# Mutations in an antibody Fv directed at a BspA family protein

The target is a BspA family leucine-rich repeat surface protein from Mycoplasma capricolum.

Target sequence: PKEIKSLRNAFANRFEHHKEVTGFETWDTSEIIDMSYTFYNNETINVDLSSWKTDKVTNMQGMFKNAIKFNNNGKPLSWNTTKVT

Starting Fv, with heavy (HC) and light (LC) chains each numbered sequentially: VH: EVQLQQSGAELVKPGASVKLSCKASGYTYNFEDIHWVKQRPGQGLEWIGLIITFNDETYYNEKFKTRATLTVDKSSSTAYMQLSSLTSEDSAVYYCARLKLFDIEDDEEVWGTGTTVTVSS VL: QIVLTQSPALMAASPGEKVTITCSVSSSVRTSNLHWYQQKSETSPKPWIYGASKLASGVPIRFSGSGSGTSYSLTISSLEAEDAATYYCQQILKPPVTFGGGTKLEIK

Predicted starting complex, target first:
């Protein structure tokens, strides 16, 4: 798990009809560098991601594009994005 | 540059199994989803299935579901397709590919060079 | 499954002609999930047009794509000899991923 440095496309929809994955909101993301397109086209996602650590993330391009229901489960999102380019 | 290197040609007998490999290189981090596509000589393209390398989730074309098995070895960045109970209809070129999921330039598509499987009695 | 029907299956045209290849889809798909490939003999398919209308890297500007819903097309504004190939459309919206039967384009 801590060898993974990328969540690129991890939960992007591959097909219109999809298999839901849950529990990921509690993952340790402290070593993640790339979060590009993580939830791209994921039209159902709406979970609280506040616990995710983003200190090392450099790329969030397209992370929530077309993630039309995402609202961080109604909570404020205050990620550290100082390394995002 | 991402590349997909496929294993060499296979000559097998009817009823046997074959396991094809597809080694990914050029990824900075995790190698991404691998699709498998069949093309018989002079014919079109037929999708076999997909393995999502992040979590090993698989999708199969129903036509192949009982005979095809997709796996990955993350430590070697290699995807595999095993196809059992071979018949002459399985004689084809088999491609592995990282197909484009989205209509964005950053979502690169890569095809392997293909592995020819010949099933002969 | 979603069936893609290409027309024509085989055609020949002269250099300089405008060529249009069609892809009819059995149920509506999103343009973002409709792609075209060029394949020459003895080689793997090459990405050609993605998202129905966007040119893959290195594809000449004489190629264009259009369409939505159930009807898509690939157009070559002025045919060149190097364009002889088989062209396939593909949907990747719903499993199984499906391809059209191909259009083989020959030069007269």
């Amino acid at each position: 798990p801590k060898e993974i440095k990328s969540l690129r496309n991890a939960f992007a929809n591959r097909f219109e009809h999809h298999k839901e994955v849950t529990g990921f909101e509690t993952w340790d993301t402290s070593e993640i560098i790339d979060m590009s397109y993580t939830f791209y086209n994921n039209e159902t996602i709406n979970v609280d991601l506040s616990s995710w650590k983003t200190d090392k993330v450099t790329n969030m391009q397209g992370m929530f594009k077309n993630a039309i229901k995402f609202n961080n489960n109604g909570k404020p999102l205050s990620w550290n994005t100082t390394k995002v380019t | 540059e991402v590349q997909l290197q496929q294993s060499g040609a296979e000559l097998v007998k009817p009823g046997a199994s074959v396991k094809l490999s597809c080694k990914a290189s050029g990824y900075t981090y995790n190698f991404e989803d691998i699709h498998w596509v069949k093309q018989r000589p002079g014919q079109g393209l037929e999708w076999i299935g997909l393995i999502i390398t992040f979590n090993d989730e698989t999708y199969y074309n129903e036509k192949f579901k009982t005979r095809a098995t997709l796996t990955v070895d993350k430590s070697s960045s290699t995807a595999y397709m095993q196809l059992s109970s071979l018949t002459s209809e399985d004689s084809a070129v088999y491609y592995c590919a990282r197909l484009k999921l989205f209509d964005i330039e950053d979502d690169e598509e890569v095809w392997g060079t293909g592995t020819t499987v010949t099933v002969s009695s | 499954q979603i069936v893609l029907t290409q027309s024509p299956a085989l055609m020949a045209a002269s250099p300089g002609e405008k060529v249009t290849i069609t892809c009819s889809v059995s149920s509506s798909v999103r343009t973002s999930n409709l792609h075209w490939y060029q394949q020459k003999s003895e080689t793997s398919p090459k990405p050609w047009i993605y998202g129905a209308s966007k040119l893959a890297s290195g594809v000449p500007i004489r190629f264009s794509g259009s369409g939505s819903g159930t009807s898509y097309s690939l157009t070559i504004s002025s045919l060149e000899a190097e364009d002889a190939a088989t062209y396939y459309c593909q949907q990747i919206l719903k499993p199984p991923v499906t391809f059209g039967g191909g259009t083989k384009l020959e030069i007269k």

All structures and outcomes are computed, not measured, and reflect how a predictive model rates each variant's interface.

1. HC I to L at position 52 and K to R at 100, with LC V to I at 29 and R to K at 30, lower predicted affinity. Originally HC I52 rests against target R14 and LC R30 pairs with target E43. The mutant cannot be placed reliably, leaving the cause open. The starting design remains the reference.

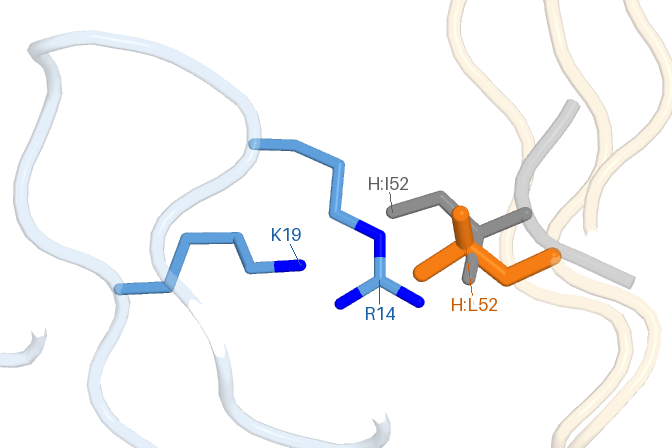
HC I to L at position 52 near target R14 and K19, with the old side chain gray, the new orange and target residues blue. The close-ups each come from a single predicted structure, whose polar contacts are dashed; the text goes by what most predictions agree on, which may be fewer bonds.

2. With HC F to P at position 54 (CDR-H2) and F to L at 102 (CDR-H3), the modelled interaction gets stronger. Proline keeps target L7, A10 and W27 while exchanging F11 for I4; leucine keeps target N9 and A12 but leaves Y40. HC N30 gains a hydrogen bond to the target K5 backbone, so smaller side chains may let neighbouring loops settle. Both mutations enter the reference.

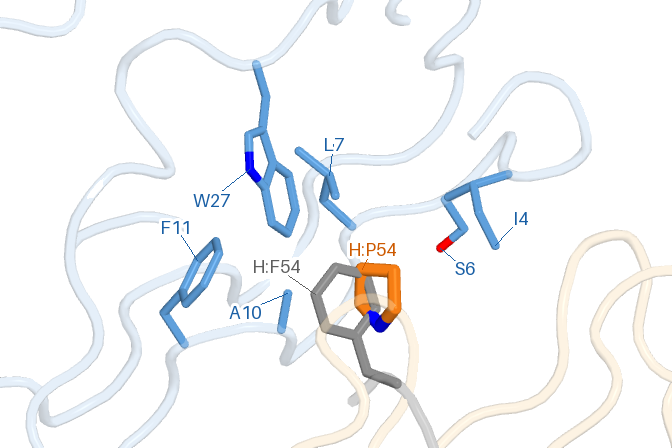
HC F to P at position 54 among target I4, L7, A10 and W27.

3. HC N to Q at position 30, E to A at 32, I to V at 52 and L to F at 102 come out far behind in the prediction. No dependable arrangement emerges. Alanine cannot preserve the CDR-H1 salt bridge to target R8, one possible cost among several.

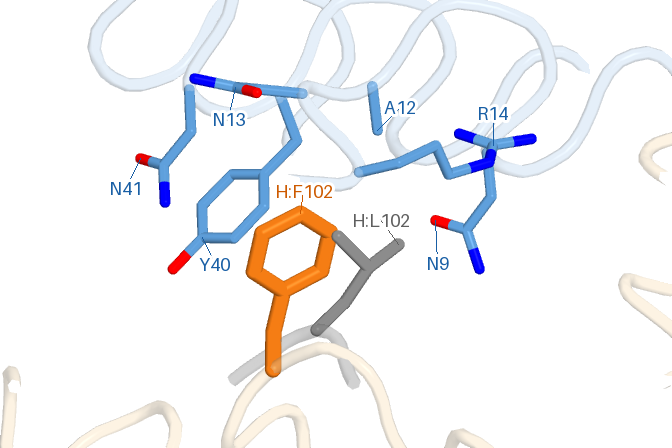
HC L to F at position 102 near target N9, A12 and Y40.

4. On changing HC E to D at position 32, Y to N at 59, I to M at 104 and D to H at 107, predicted affinity falls. HC positions 32 and 107 lose their salt bridges to target R8, and asparagine loses tyrosine's packing against target F15 and K19. Methionine still covers target Y37 and Y40, making it a less likely cause.

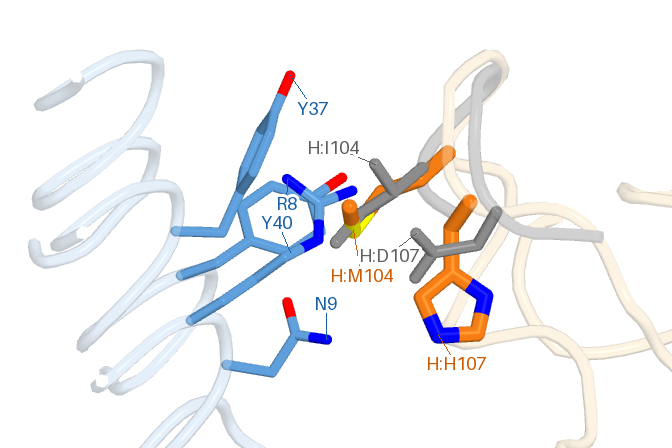
HC I to M at position 104 and D to H at 107 beside target R8, Y37 and Y40.

5. HC Y to P at position 29, D to H at 33, I to L at 52 and Y to F at 59 make the modelled interaction much weaker. The placement is uncertain, but the mutations remove a ring lying across target K5, S6, I33 and D34, and the acid paired with target R14.

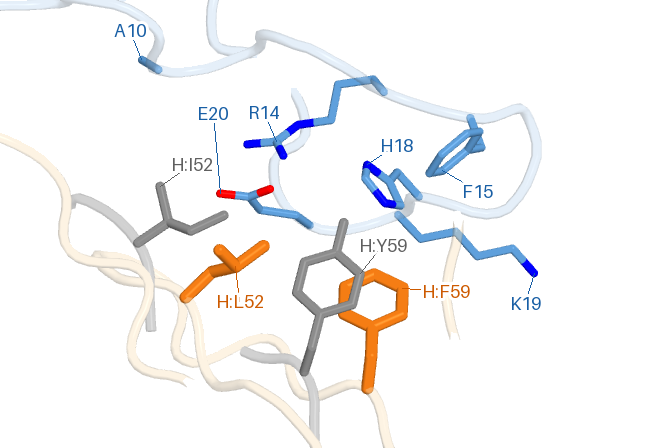
HC Y to F at position 59 and I to L at 52 near target R14, F15 and K19.

6. With HC I to L at position 52, T to G at 53 and N to F at 55, plus LC P to V at 95, predicted affinity falls sharply. Phenylalanine reaches target F11, V21 and W27, but leucine only grazes target R14 and the Fv shifts. Loosened CDR-H1 contacts may outweigh the added hydrophobic packing.

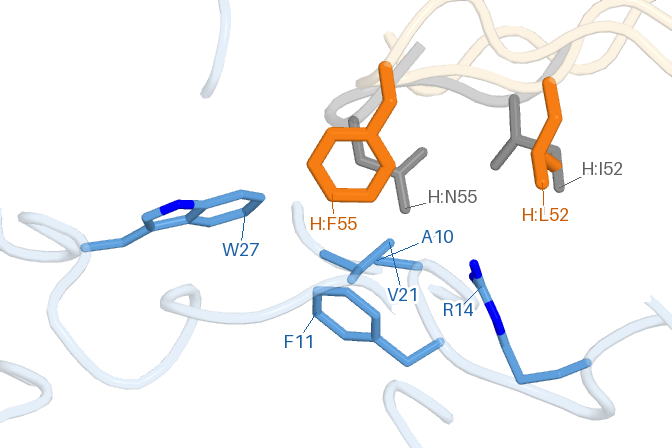
HC N to F at position 55 and I to L at 52 with target F11, R14 and W27.

7. The mutant combining HC N to Q at position 30, I to M at 52 and Y to N at 59 with LC P to M at 95 comes out far behind in the prediction. The Fv moves, glutamine lacks asparagine's hydrogen bonds to the target K5 and S6 backbone, and HC M52 leaves target R14 for H18. Similar chemistry with a different reach may fit poorly here.

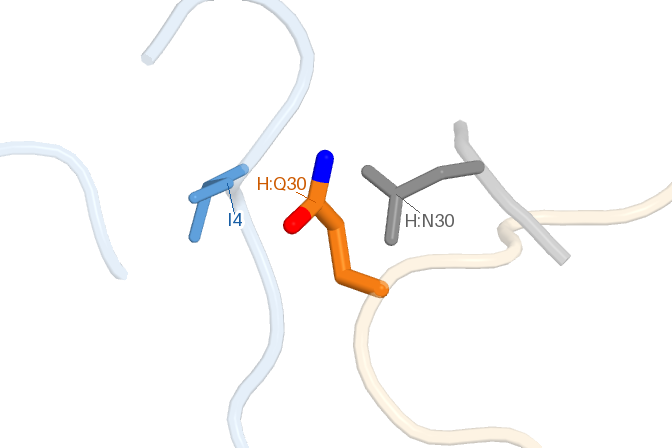
HC N to Q at position 30 near target I4, with the old binder overlaid on the new pose.

8. HC N to T at position 30, P to F at 54 and L to F at 102, with LC P to S at 95, weaken the modelled interaction. The restored rings reach target F11 and Y40, yet threonine loses the backbone hydrogen bonds to target K5 and S6. Extra aromatic surface apparently does not compensate.

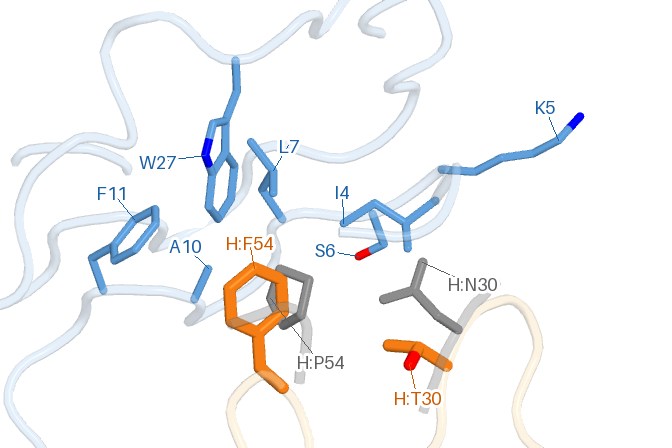
HC P to F at position 54 and N to T at 30 near target K5, S6, F11 and W27.

9. For HC E to D at position 32 with LC K to S at 94 (CDR-L3), predicted affinity falls. The shorter acid no longer pairs with target R8, and neutral serine gives up the salt bridge to target E16. Either loss could account for the decline.

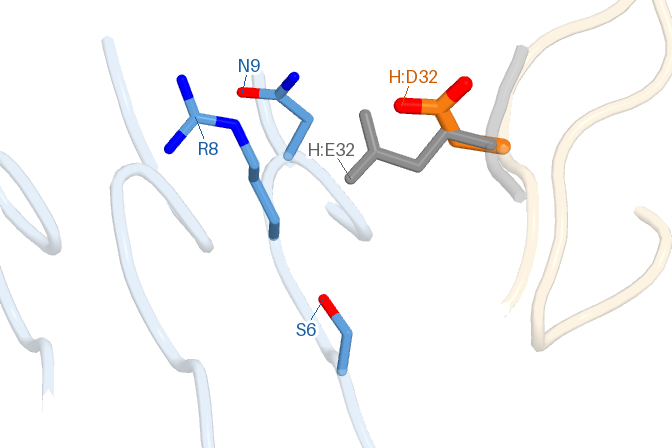
HC E to D at position 32 beside target S6, R8 and N9.

10. HC T to R at position 58 and L to Y at 102, with LC I to V at 92 and P to T at 95, come out behind in the prediction. Tyrosine hydrogen-bonds to target N41 and the N13 backbone. However, HC L101 leaves target F15 and HC R98 approaches the likewise positive target R8, possibly offsetting those bonds.

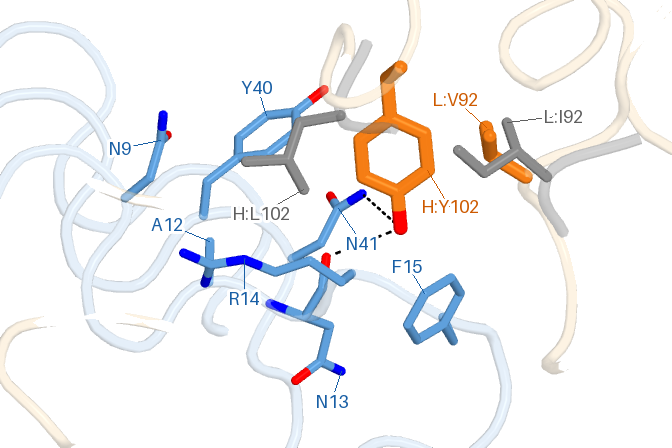
HC L to Y at position 102 and LC I to V at 92 near target N13, F15 and N41.

11. With HC E to P at position 105, plus LC I to T at 92, K to R at 94 and P to A at 95, predicted affinity rises. Where glutamate had no lasting contact, the CDR-H3 proline lies against target Y37 and its backbone hydrogen-bonds to target R8. This may outweigh the salt bridges that HC D106 and D107 lose with that arginine. LC R94 retains target E16 and LC A95 retains target F15. All four mutations join the reference.

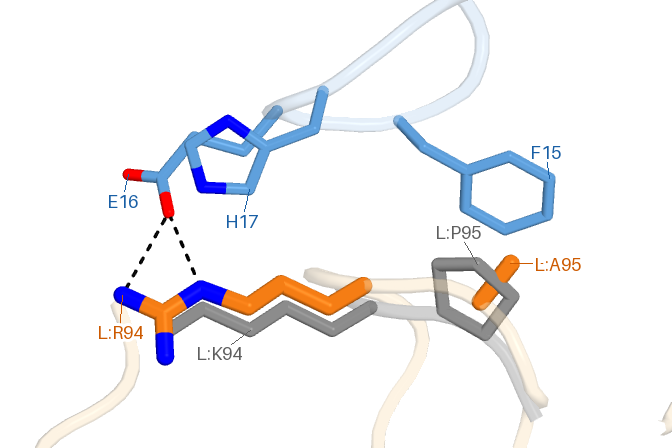
LC K to R at position 94 and P to A at 95 beside target F15 and E16.

12. HC N to L at position 55 and D to S at 56 leave predicted affinity about level. Leucine meets target F11 and W27 as asparagine did, and HC position 56 has no persistent partner either way. The reference stands.

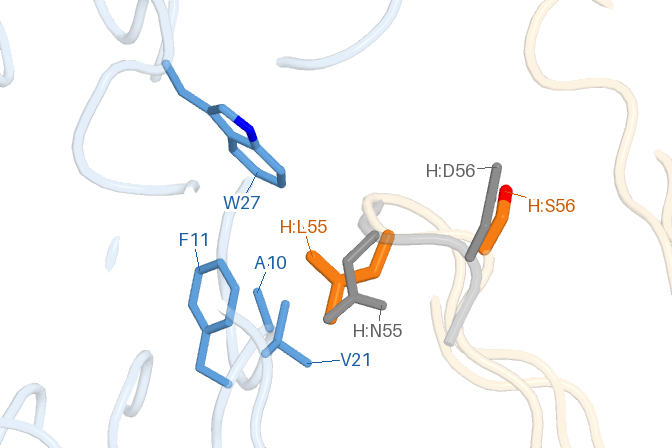
HC N to L at position 55 and D to S at 56 near target F11 and W27.

13. HC L to F at position 50, T to S at 53 and N to L at 55, with LC L to K at 93, come out ahead in the prediction. Phenylalanine spans target R14 and F15, leucine adds target A10, and lysine adds a salt bridge to target E16 while keeping the backbone hydrogen bond. Since HC L55 brought no gain in the previous mutant, the ring and charge seem likelier contributors. This becomes the reference.

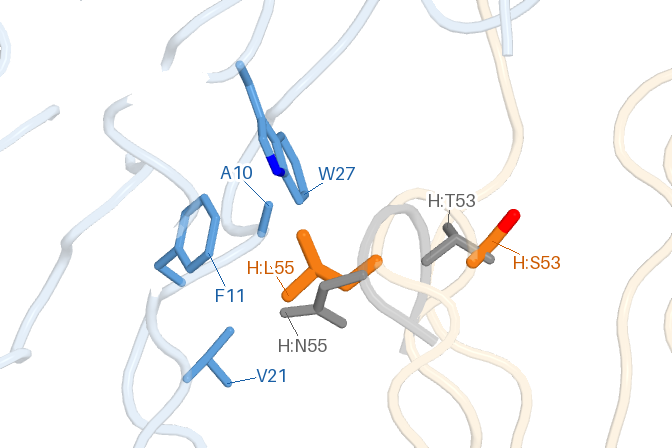
HC N to L at position 55 and T to S at 53 near target A10, F11 and W27.

14. After HC I to Y at position 52 and L to M at 102, with LC K to R at 93 and A to V at 95, the modelled interaction gets much weaker. Tyrosine leaves target R14 and hydrogen-bonds to the R8 and A10 backbone, while the other three keep their partners. A ring may be too bulky at this CDR-H2 position.

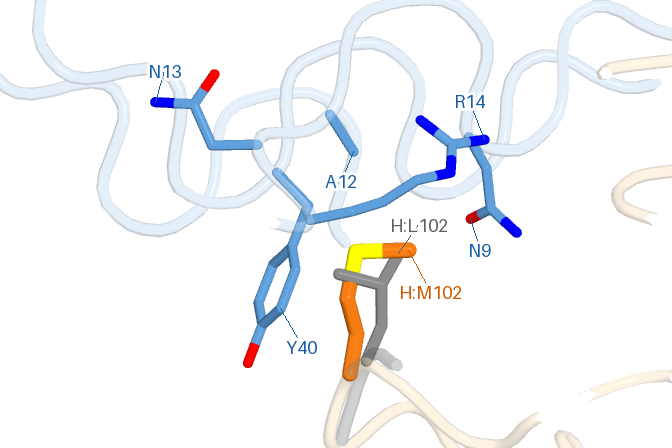
HC L to M at position 102 among target N9, A12, R14 and Y40.

15. HC Y to P at position 29, P to W at 54, Y to F at 59 and D to T at 103 lower predicted affinity steeply. Tryptophan reaches target A10 and W27, but HC positions 29 and 59 disengage, and hydrogen bonds to target H18 and Y40 disappear. Losses across three loops probably dominate.

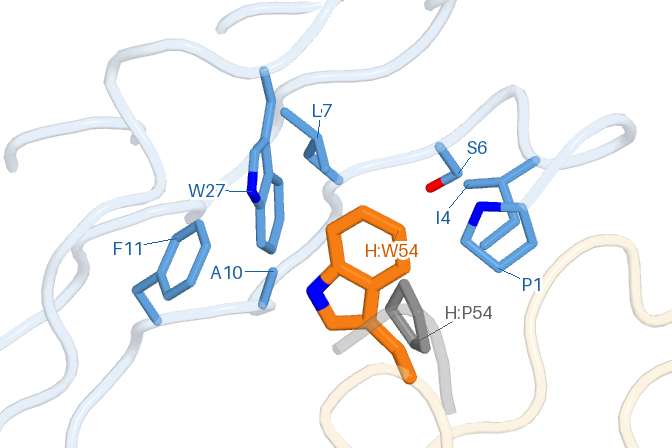
HC P to W at position 54 near target I4, A10 and W27.

16. With HC P to F at position 54 and D to E at 106, the mutant comes out far behind in the prediction. The ring adds target L7, A10 and W27, and glutamate hydrogen-bonds to target Y37 and Q61. HC L55 loses target A10 and W27, suggesting competition for one patch, though the contacts hardly explain so large a drop.

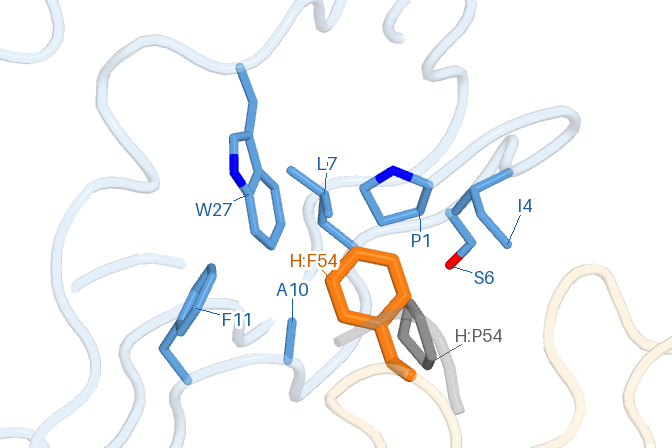
HC P to F at position 54 among target I4, L7, A10 and W27.

17. HC E to V at position 57 and Y to R at 59 greatly weaken the modelled interaction. The salt bridge to target K19 and hydrogen bond to target H18 vanish, and arginine pairs with target E20. The Fv shifts and HC Y29 loses packing, perhaps because the more positive CDR-H2 is drawn elsewhere.

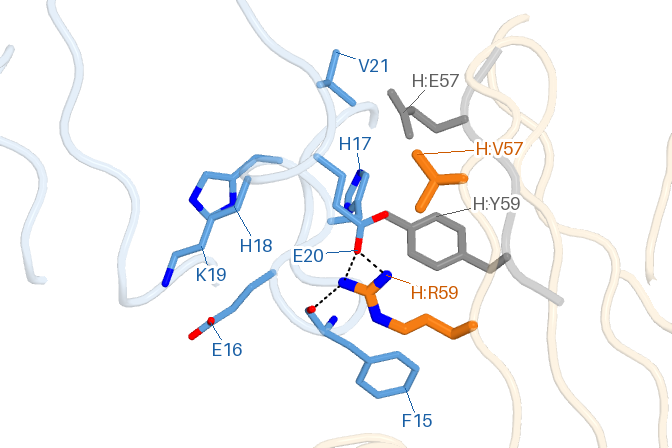
HC Y to R at position 59 and E to V at 57 near target H18, K19 and E20.

Mutant 13 is the best overall, far ahead of the start in the prediction: VH: EVQLQQSGAELVKPGASVKLSCKASGYTYNFEDIHWVKQRPGQGLEWIGFIISPLDETYYNEKFKTRATLTVDKSSSTAYMQLSSLTSEDSAVYYCARLKLLDIPDDEEVWGTGTTVTVSS VL: QIVLTQSPALMAASPGEKVTITCSVSSSVRTSNLHWYQQKSETSPKPWIYGASKLASGVPIRFSGSGSGTSYSLTISSLEAEDAATYYCQQTKRAPVTFGGGTKLEIK

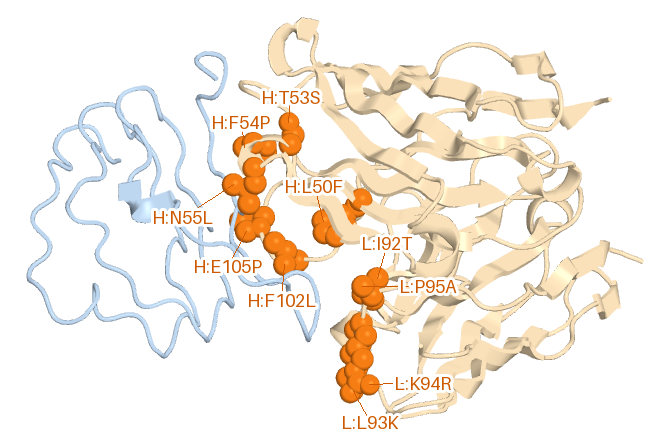
The final complex, with the target pale blue, the binder pale orange and side chains differing from the start as orange spheres.

The predictions favor complementary charges: acids at HC 32, 33 and 57 for target R8, R14 and K19, and bases at LC 93 and 94 for target E16. They also favor nonpolar cover from HC F50, I52 and L101 around target R14 and F15, and from HC I104 and P105 on target Y37. HC Y29 and Y59 supply aromatic packing, and HC N30 a short amide for the target backbone. A compact proline at HC 54 and leucine at HC 102 appear preferable to rings.

The changes to avoid are those that recur in mutants predicted to bind less well: replacing HC Y29, N30, I52 or Y59, shortening HC E32, or placing aromatics at HC 54 or 102. Because every mutation comes with others, these individual preferences remain inferences.